Designing a minibinder against glycine cleavage system H protein

The target is the H protein of the glycine cleavage system from Vibrio vulnificus.

Target sequence: MDKTLKFTESHEWVRDNGDGTVTIGISEHAQEMLGDVVFVELPELEAEIEAGESFSLVESVKAASDIYAPVTGEVVEVNEELSDSPELINEEPYEGGWIVKVKLSDPSELDNLKDAEEYLNSIEED

The site spans strands, loops and a helical stretch. It combines the hydrophobic side chains of V38, F39, V61 and P86 with the acidic ones of D36, E59 and D84. The binder has 66 residues and meets this surface with two helices.

Starting binder: QRRRPRTSRGRRRRRRRKERMRRAILKMLRAIQYILETQDLSEEEREDLEEMYEFLKREYREVMRQ

Predicted complex (target, then binder):
């Protein structure tokens, strides 16, 4: 796991791409809790998302889970591979399993997120 | 002779059929997953069930695209 990732309480990860955009997905822990993913409802390009609001839905064999925005911004890319290969979320949650790329409206929101060490400590207590 | 409206009623029937198919496939996936997790299977039996599981996952995506 890339130790520069930021995390939410609801198990989304954020990679700062360094160009005013971020990549977002769900953590290894989240995919373990979900089980085998069978469908991903991707947002539309150019959709506006607001921190804390659901922007996507991931459905597994046993559950459906809303995916919450870690940051506010505009969707500039979606992972179209998830339409044919939703199992990438299980197999490569931090690599091929990314969900969206977002152009940040408020970069300071990254400061509200957990760093990797804080996140890993938080999931050990559960 | 009475014609069925092709707009709202037809769309509701297609949505209900899609939902039935979706639920049926999920039930089959859950049943196979349960068997794979709980039964003492031969290698051949496991491979056959895993093949069906992968097939059903593809069918699920096809249903969701409709």
């Amino acid at each position: 796991m890339d130790k520069t990732l930021k995390f939410t309480e609801s198990h989304e990860w954020v990679r700062d791409n360094g160009d005013g955009t971020v990549t977002i997905g769900i953590s290894e822990h989240a995919q373990e809790m979900l089980g085998d993913v069978v469908f991903v409802e991707l947002p539309e390009l150019e959709a506006e998302i607001e921190a804390g609001e659901s922007f996507s839905l991931v459905e597994s064999v046993k559950a459906a889970s809303d995916i919450y925005a870690p940051v506010t911004g505009e969707v500039v890319e979606v992972n179209e591979e998830l339409s044919d290969s939703p199992e990438l979320i299980n197999e490569e949650p931090y690599e091929g399993g990314w969900i969206v790329k977002v152009k940040l409206s408020d970069p300071s929101e990254l400061d509200n997120l957990k760093d990797a060490e804080e996140y890993l400590n938080s999931i050990e207590e559960d | 002779q009475r014609r069925r409206p092709r707009t709202s009623r037809g769309r509701r029937r297609r949505r209900r059929r899609k939902e039935r198919m979706r639920r049926a496939i999920l039930k089959m996936l859950r049943a196979i997953q349960y068997i794979l997790e709980t039964q003492d299977l031969s290698e051949e039996e496991r491979e056959d069930l895993e093949e069906m599981y992968e097939f059903l996952k593809r069918e699920y995506r096809e249903v969701m695209r409709q």

All structures and binding effects described here come from a structure prediction model, not from experiments. Each mutant is made from the current lead, initially the starting binder, and compared with it.

What happens with L29F, which enlarges a first-helix leucine resting against the target's V61? Predicted affinity decreases sharply, and the model cannot place the binder reliably. The aromatic ring may be too bulky for the space beside V61.

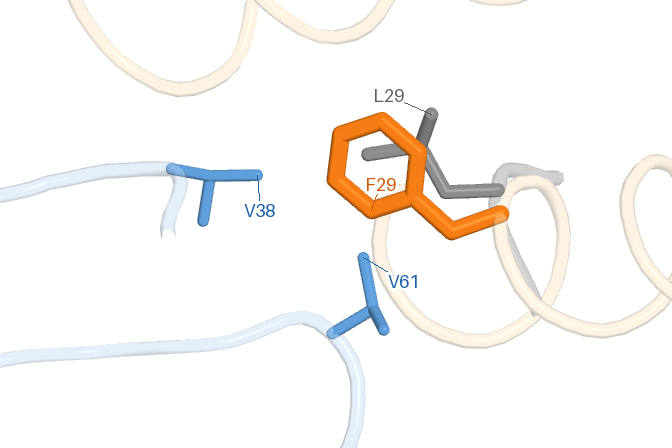
L29F near target V38 and V61, with the old side chain in gray, the new one in orange and target residues in blue. Here and below, any dashes link polar atoms that lie close in one sampled model; a bond that most other predictions lack is treated as absent in the text.

How about Q33T together with Y60R? Q33, on the first helix, only grazes the target's D36 and V61. Y60, on the second, lies against target V38, F39 and E59 and hydrogen bonds to E59. The pair comes out behind in the prediction, with no dependable binding pose. Losing the aromatic ring is a plausible cause, but the two mutations cannot be separated.

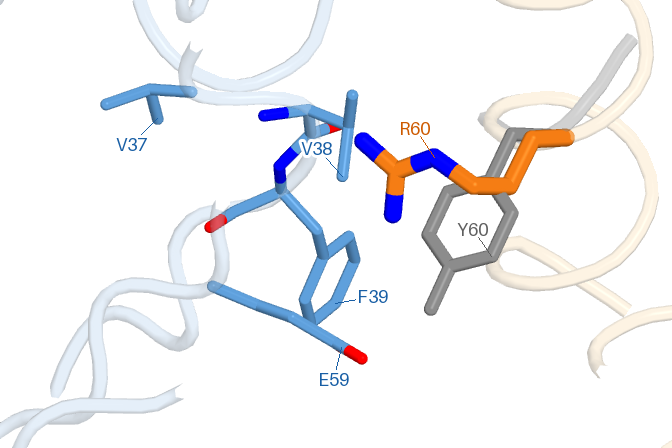
Y60R, laid onto the earlier design's pose, with target V37, V38, F39 and E59.

What does R61N do? This second-helix arginine touches the target's D84 and P86 and hydrogen bonds to the D84 backbone. The mutation is predicted to strengthen binding greatly, and the mutant becomes the current lead. Asparagine keeps the P86 contact and hydrogen bonds to the backbones of target V38 and S83. Its short amide seems well sized to bridge these two parts of the site.

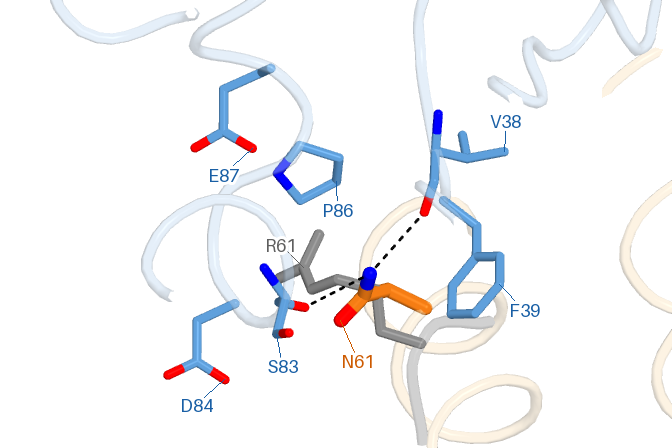
R61N among target V38, F39, S83, D84 and P86.

Would K57Y suit the second-helix position that leans on the target's V38? Predicted affinity decreases. The tyrosine touches target D36 and hydrogen bonds to the V37 backbone, and the binder shifts. Its L26 and R30 gain contacts, but Y60 and N61 lose their hydrogen bonds, which is probably a poor trade.

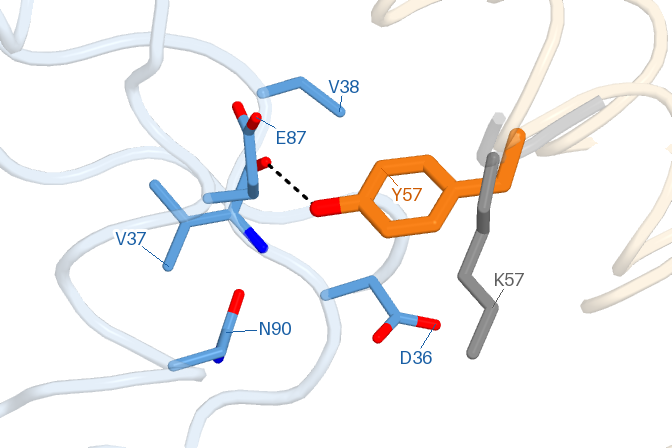
K57Y, with the old binder laid onto the new pose, near target D36, V37 and V38.

What if Y60K is paired with R65H? In the current lead, Y60 touches target V38 and hydrogen bonds to E59. R65, at the end of the second helix, sits against target S83 and D84, forming a hydrogen bond to the S83 backbone and a salt bridge with D84. This mutant falls far behind in the prediction, and its placement is uncertain. It gives up both an aromatic ring and a dependable positive charge at 65, and either could matter.

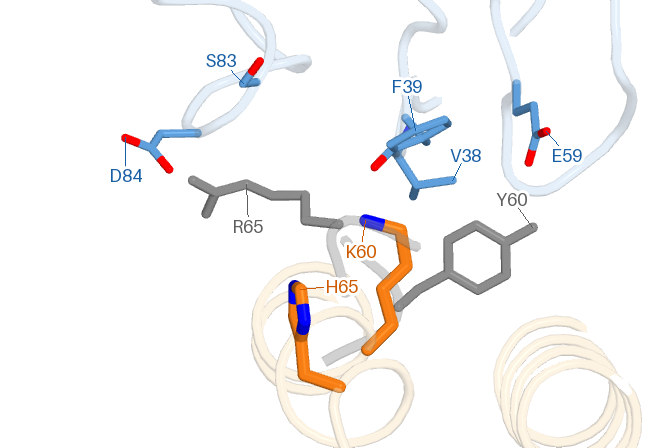
Y60K and R65H, laid onto the earlier design's pose, with target V38, F39, E59, S83 and D84.

How does Q33D fare alongside Y60N? Q33 brushes the target's D36, V61 and K62, while Y60 engages V38 and E59. The pair is predicted to weaken binding substantially. In a shifted pose, D33 touches target V61 and forms a salt bridge with K62, and N60 hydrogen bonds to the V38 backbone. The binder's R22 and L26 gain contacts too, but K57 leaves V38 and N61 loses its backbone hydrogen bonds. The new contacts apparently cannot replace the old arrangement.

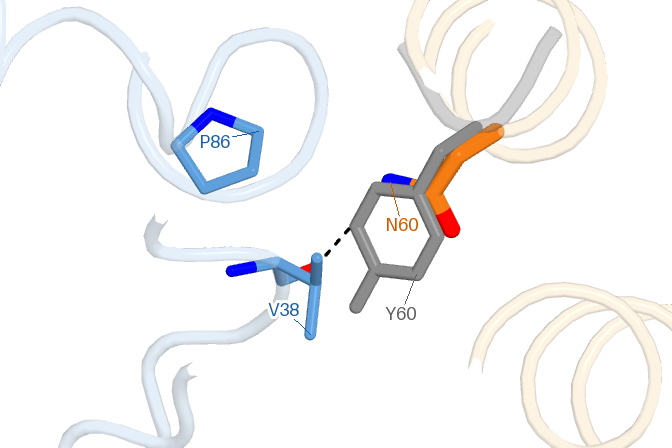
Y60N, with the old binder laid onto the new pose, beside target V38 and P86.

What about N61I, at the asparagine that links the target's V38 and S83 backbones and touches P86? Predicted affinity is about unchanged, and the current lead keeps N61. Isoleucine nestles against target D84 and P86, while the binder's R22 and R58 gain salt bridges with target E59 and E87, respectively. Together these may offset the lost hydrogen bonds.

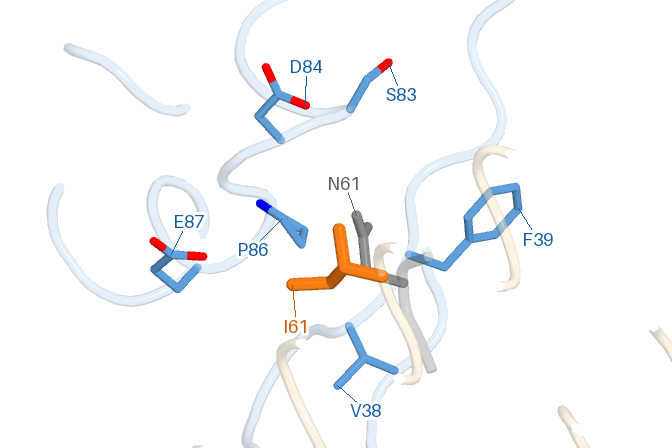
N61I among target V38, S83, D84, P86 and E87.

What follows from R65P, which replaces the arginine holding the target's S83 and D84? Predicted affinity decreases steeply, and no trustworthy pose emerges. Proline has no charge to offer D84 and may also distort the end of the helix.

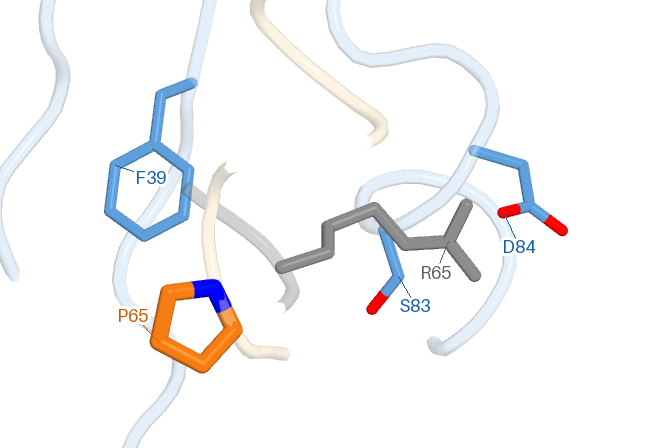
R65P beside target F39, S83 and D84.

Can Y53N and Y60R stand in for two second-helix tyrosines? Y53 hydrogen bonds to target D36 and lies against D36 and V61, while Y60 contacts V38 and E59. The mutant comes out far behind in the prediction, without a reliable pose. The rings probably help cover the target's valines, though neither loss is tested alone.

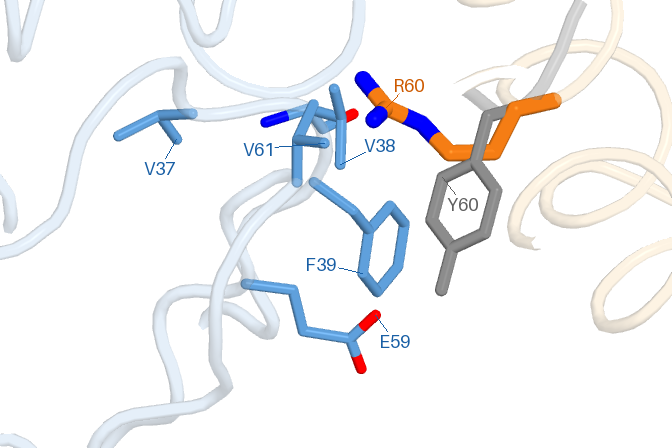
Y60R, laid onto the earlier design's pose, with target V38, F39, E59 and V61.

What is the effect of R30D with Y53R? R30, on the first helix, hydrogen bonds to the backbone of target V61 and K62, and Y53 meets D36 and V61. The combination is predicted to weaken binding greatly, and the model is unsure where the binder sits. An aspartate near an acidic site may be to blame, as may the missing tyrosine.

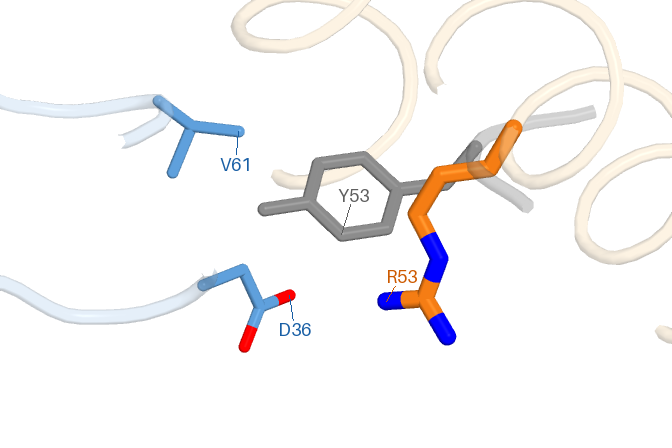
Y53R next to target D36 and V61.

How does R65I do, putting a hydrophobic side chain where arginine bonds to the target's S83 and D84? Predicted affinity decreases. Isoleucine only skims target F39, S83 and D84. The binder's R22 gains a salt bridge with target E59, but that seems too little to repay the lost polar contacts.

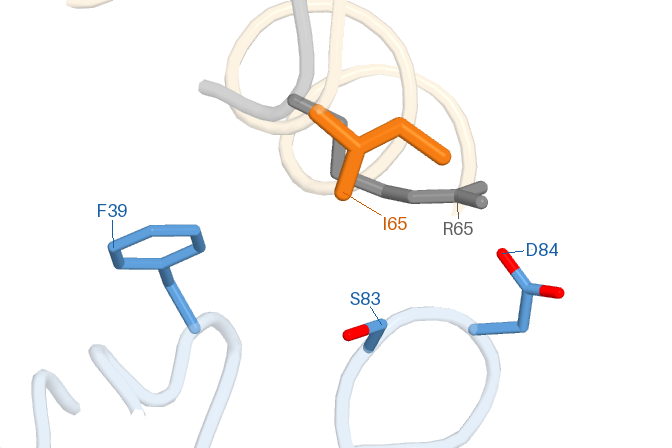
R65I beside target F39, S83 and D84.

And R65K, which offers the same S83 and D84 a different positive side chain? It comes out ahead in the prediction and joins N61 in the current lead. Lysine retains the salt bridge with target D84, suggesting that charge is what counts here. The contacts do not explain its advantage over arginine.

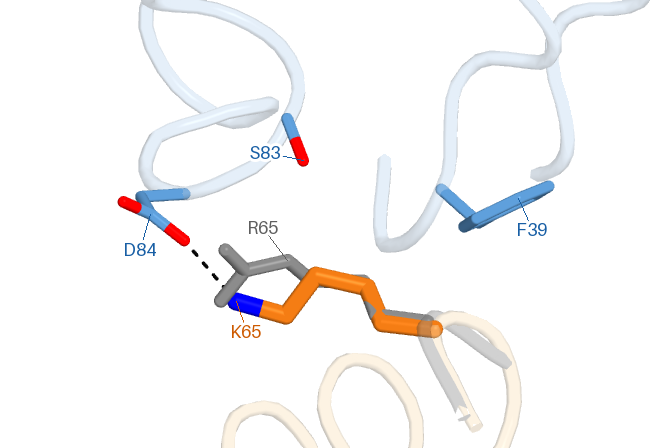
R65K beside target F39, S83 and D84.

What happens when N61A trims the side chain that reaches the target's V38, S83 and P86? Predicted affinity decreases by a wide margin. Alanine makes only glancing contact with target V38, S83 and D84. It appears too small to supply either asparagine's hydrogen bonds or isoleucine's packing.

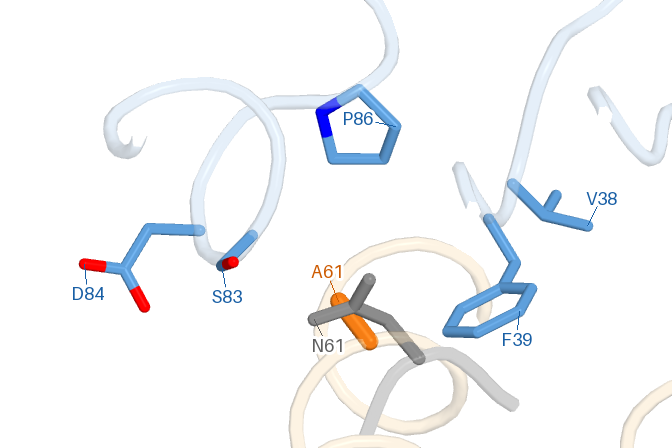
N61A among target V38, F39, S83, D84 and P86.

Does L29I, a change of shape against the target's V61, make a difference? It is predicted to weaken binding. Isoleucine still touches V61, and the binder's K57 even gains a salt bridge with target D36 and contact with V61, so the contacts offer no clear explanation. Leucine may simply fit this helical position better than isoleucine or phenylalanine.

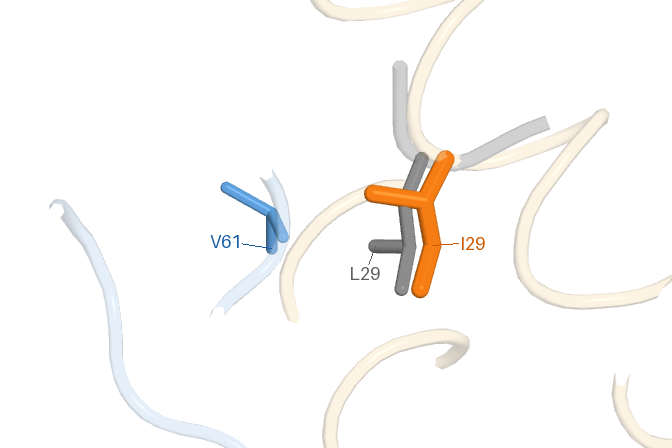
L29I next to target V61.

What do R22K and M64A do together? R22, on the first helix, has no lasting target contact in the current lead, and M64, on the second, rests on the target's F39. Predicted affinity increases, and both mutations are carried forward. K22 forms a salt bridge with target E59, and A64 still touches F39. The gain could come from the charge pair, an easier fit against F39, or both.

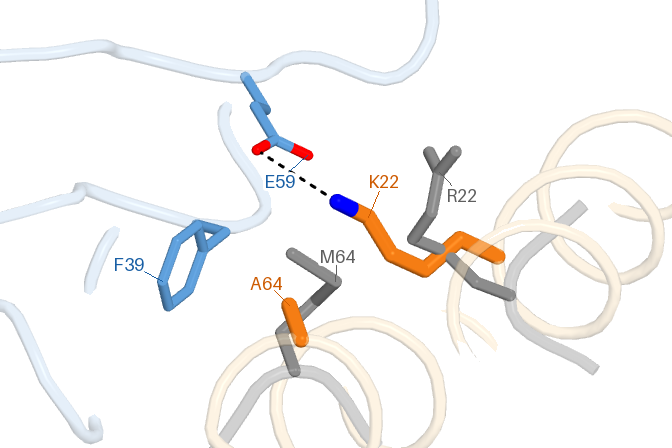
M64A and R22K with target F39 and E59.

What about L41V, in a binder loop that makes no persistent contact with the target? The prediction is essentially level, so the current lead keeps L41. Valine also stays clear of the target, which probably explains the result.

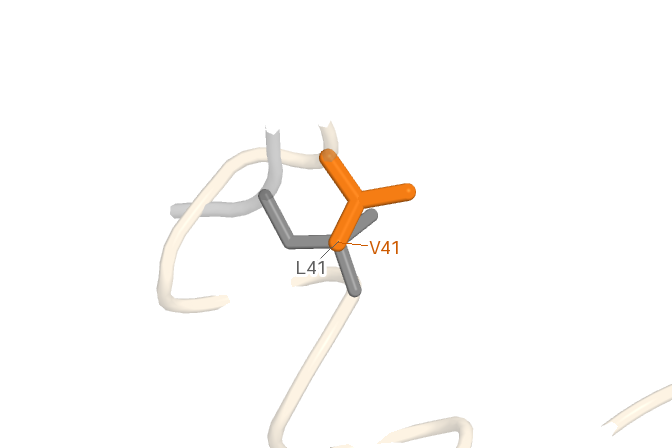
L41V, with no target residue close enough to be drawn.

The best design overall carries R22K, R61N, M64A and R65K. It comes out far ahead of the starting binder in the prediction, and its interface is modelled with confidence.

Final binder: QRRRPRTSRGRRRRRRRKERMKRAILKMLRAIQYILETQDLSEEEREDLEEMYEFLKREYNEVAKQ

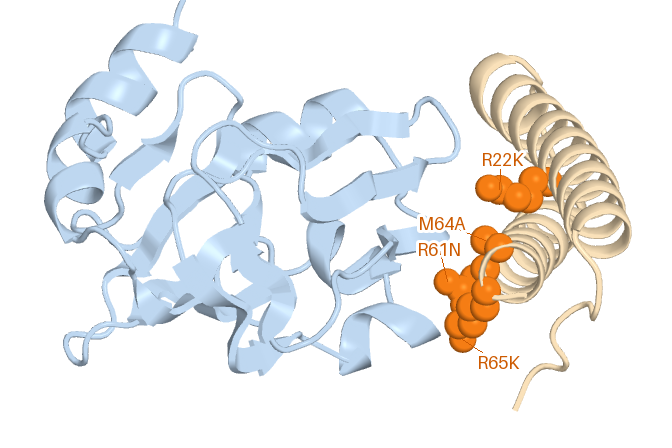
The final complex, with the target in pale blue, the binder in pale orange and side chains that differ from the start as orange spheres.

On the binder's first helix, the predictions favor leucine at 29 over phenylalanine or isoleucine. It joins L26 and R30 around the target's V61, and R30 also hydrogen bonds to the backbone of that loop. On the second helix, they favor keeping Y53 against target D36, K57 against V38, and Y60 across V38, F39 and E59. Every mutant that replaces R30, Y53 or Y60 is predicted to bind more weakly, although each carries two mutations.

At binder position 61, the predictions favor a medium-sized side chain, either asparagine to hydrogen bond with the target backbone or isoleucine to pack against it. Arginine and alanine fare far worse. Position 65 does best with a positive charge facing target D84, preferably lysine, and poorly with isoleucine or especially proline. Lysine at 22, facing target E59, and alanine at 64, against F39, are favored as a pair. The predictions also argue against mutations that gain new contacts while shifting the binder away from its hold on the target's V38 and S83.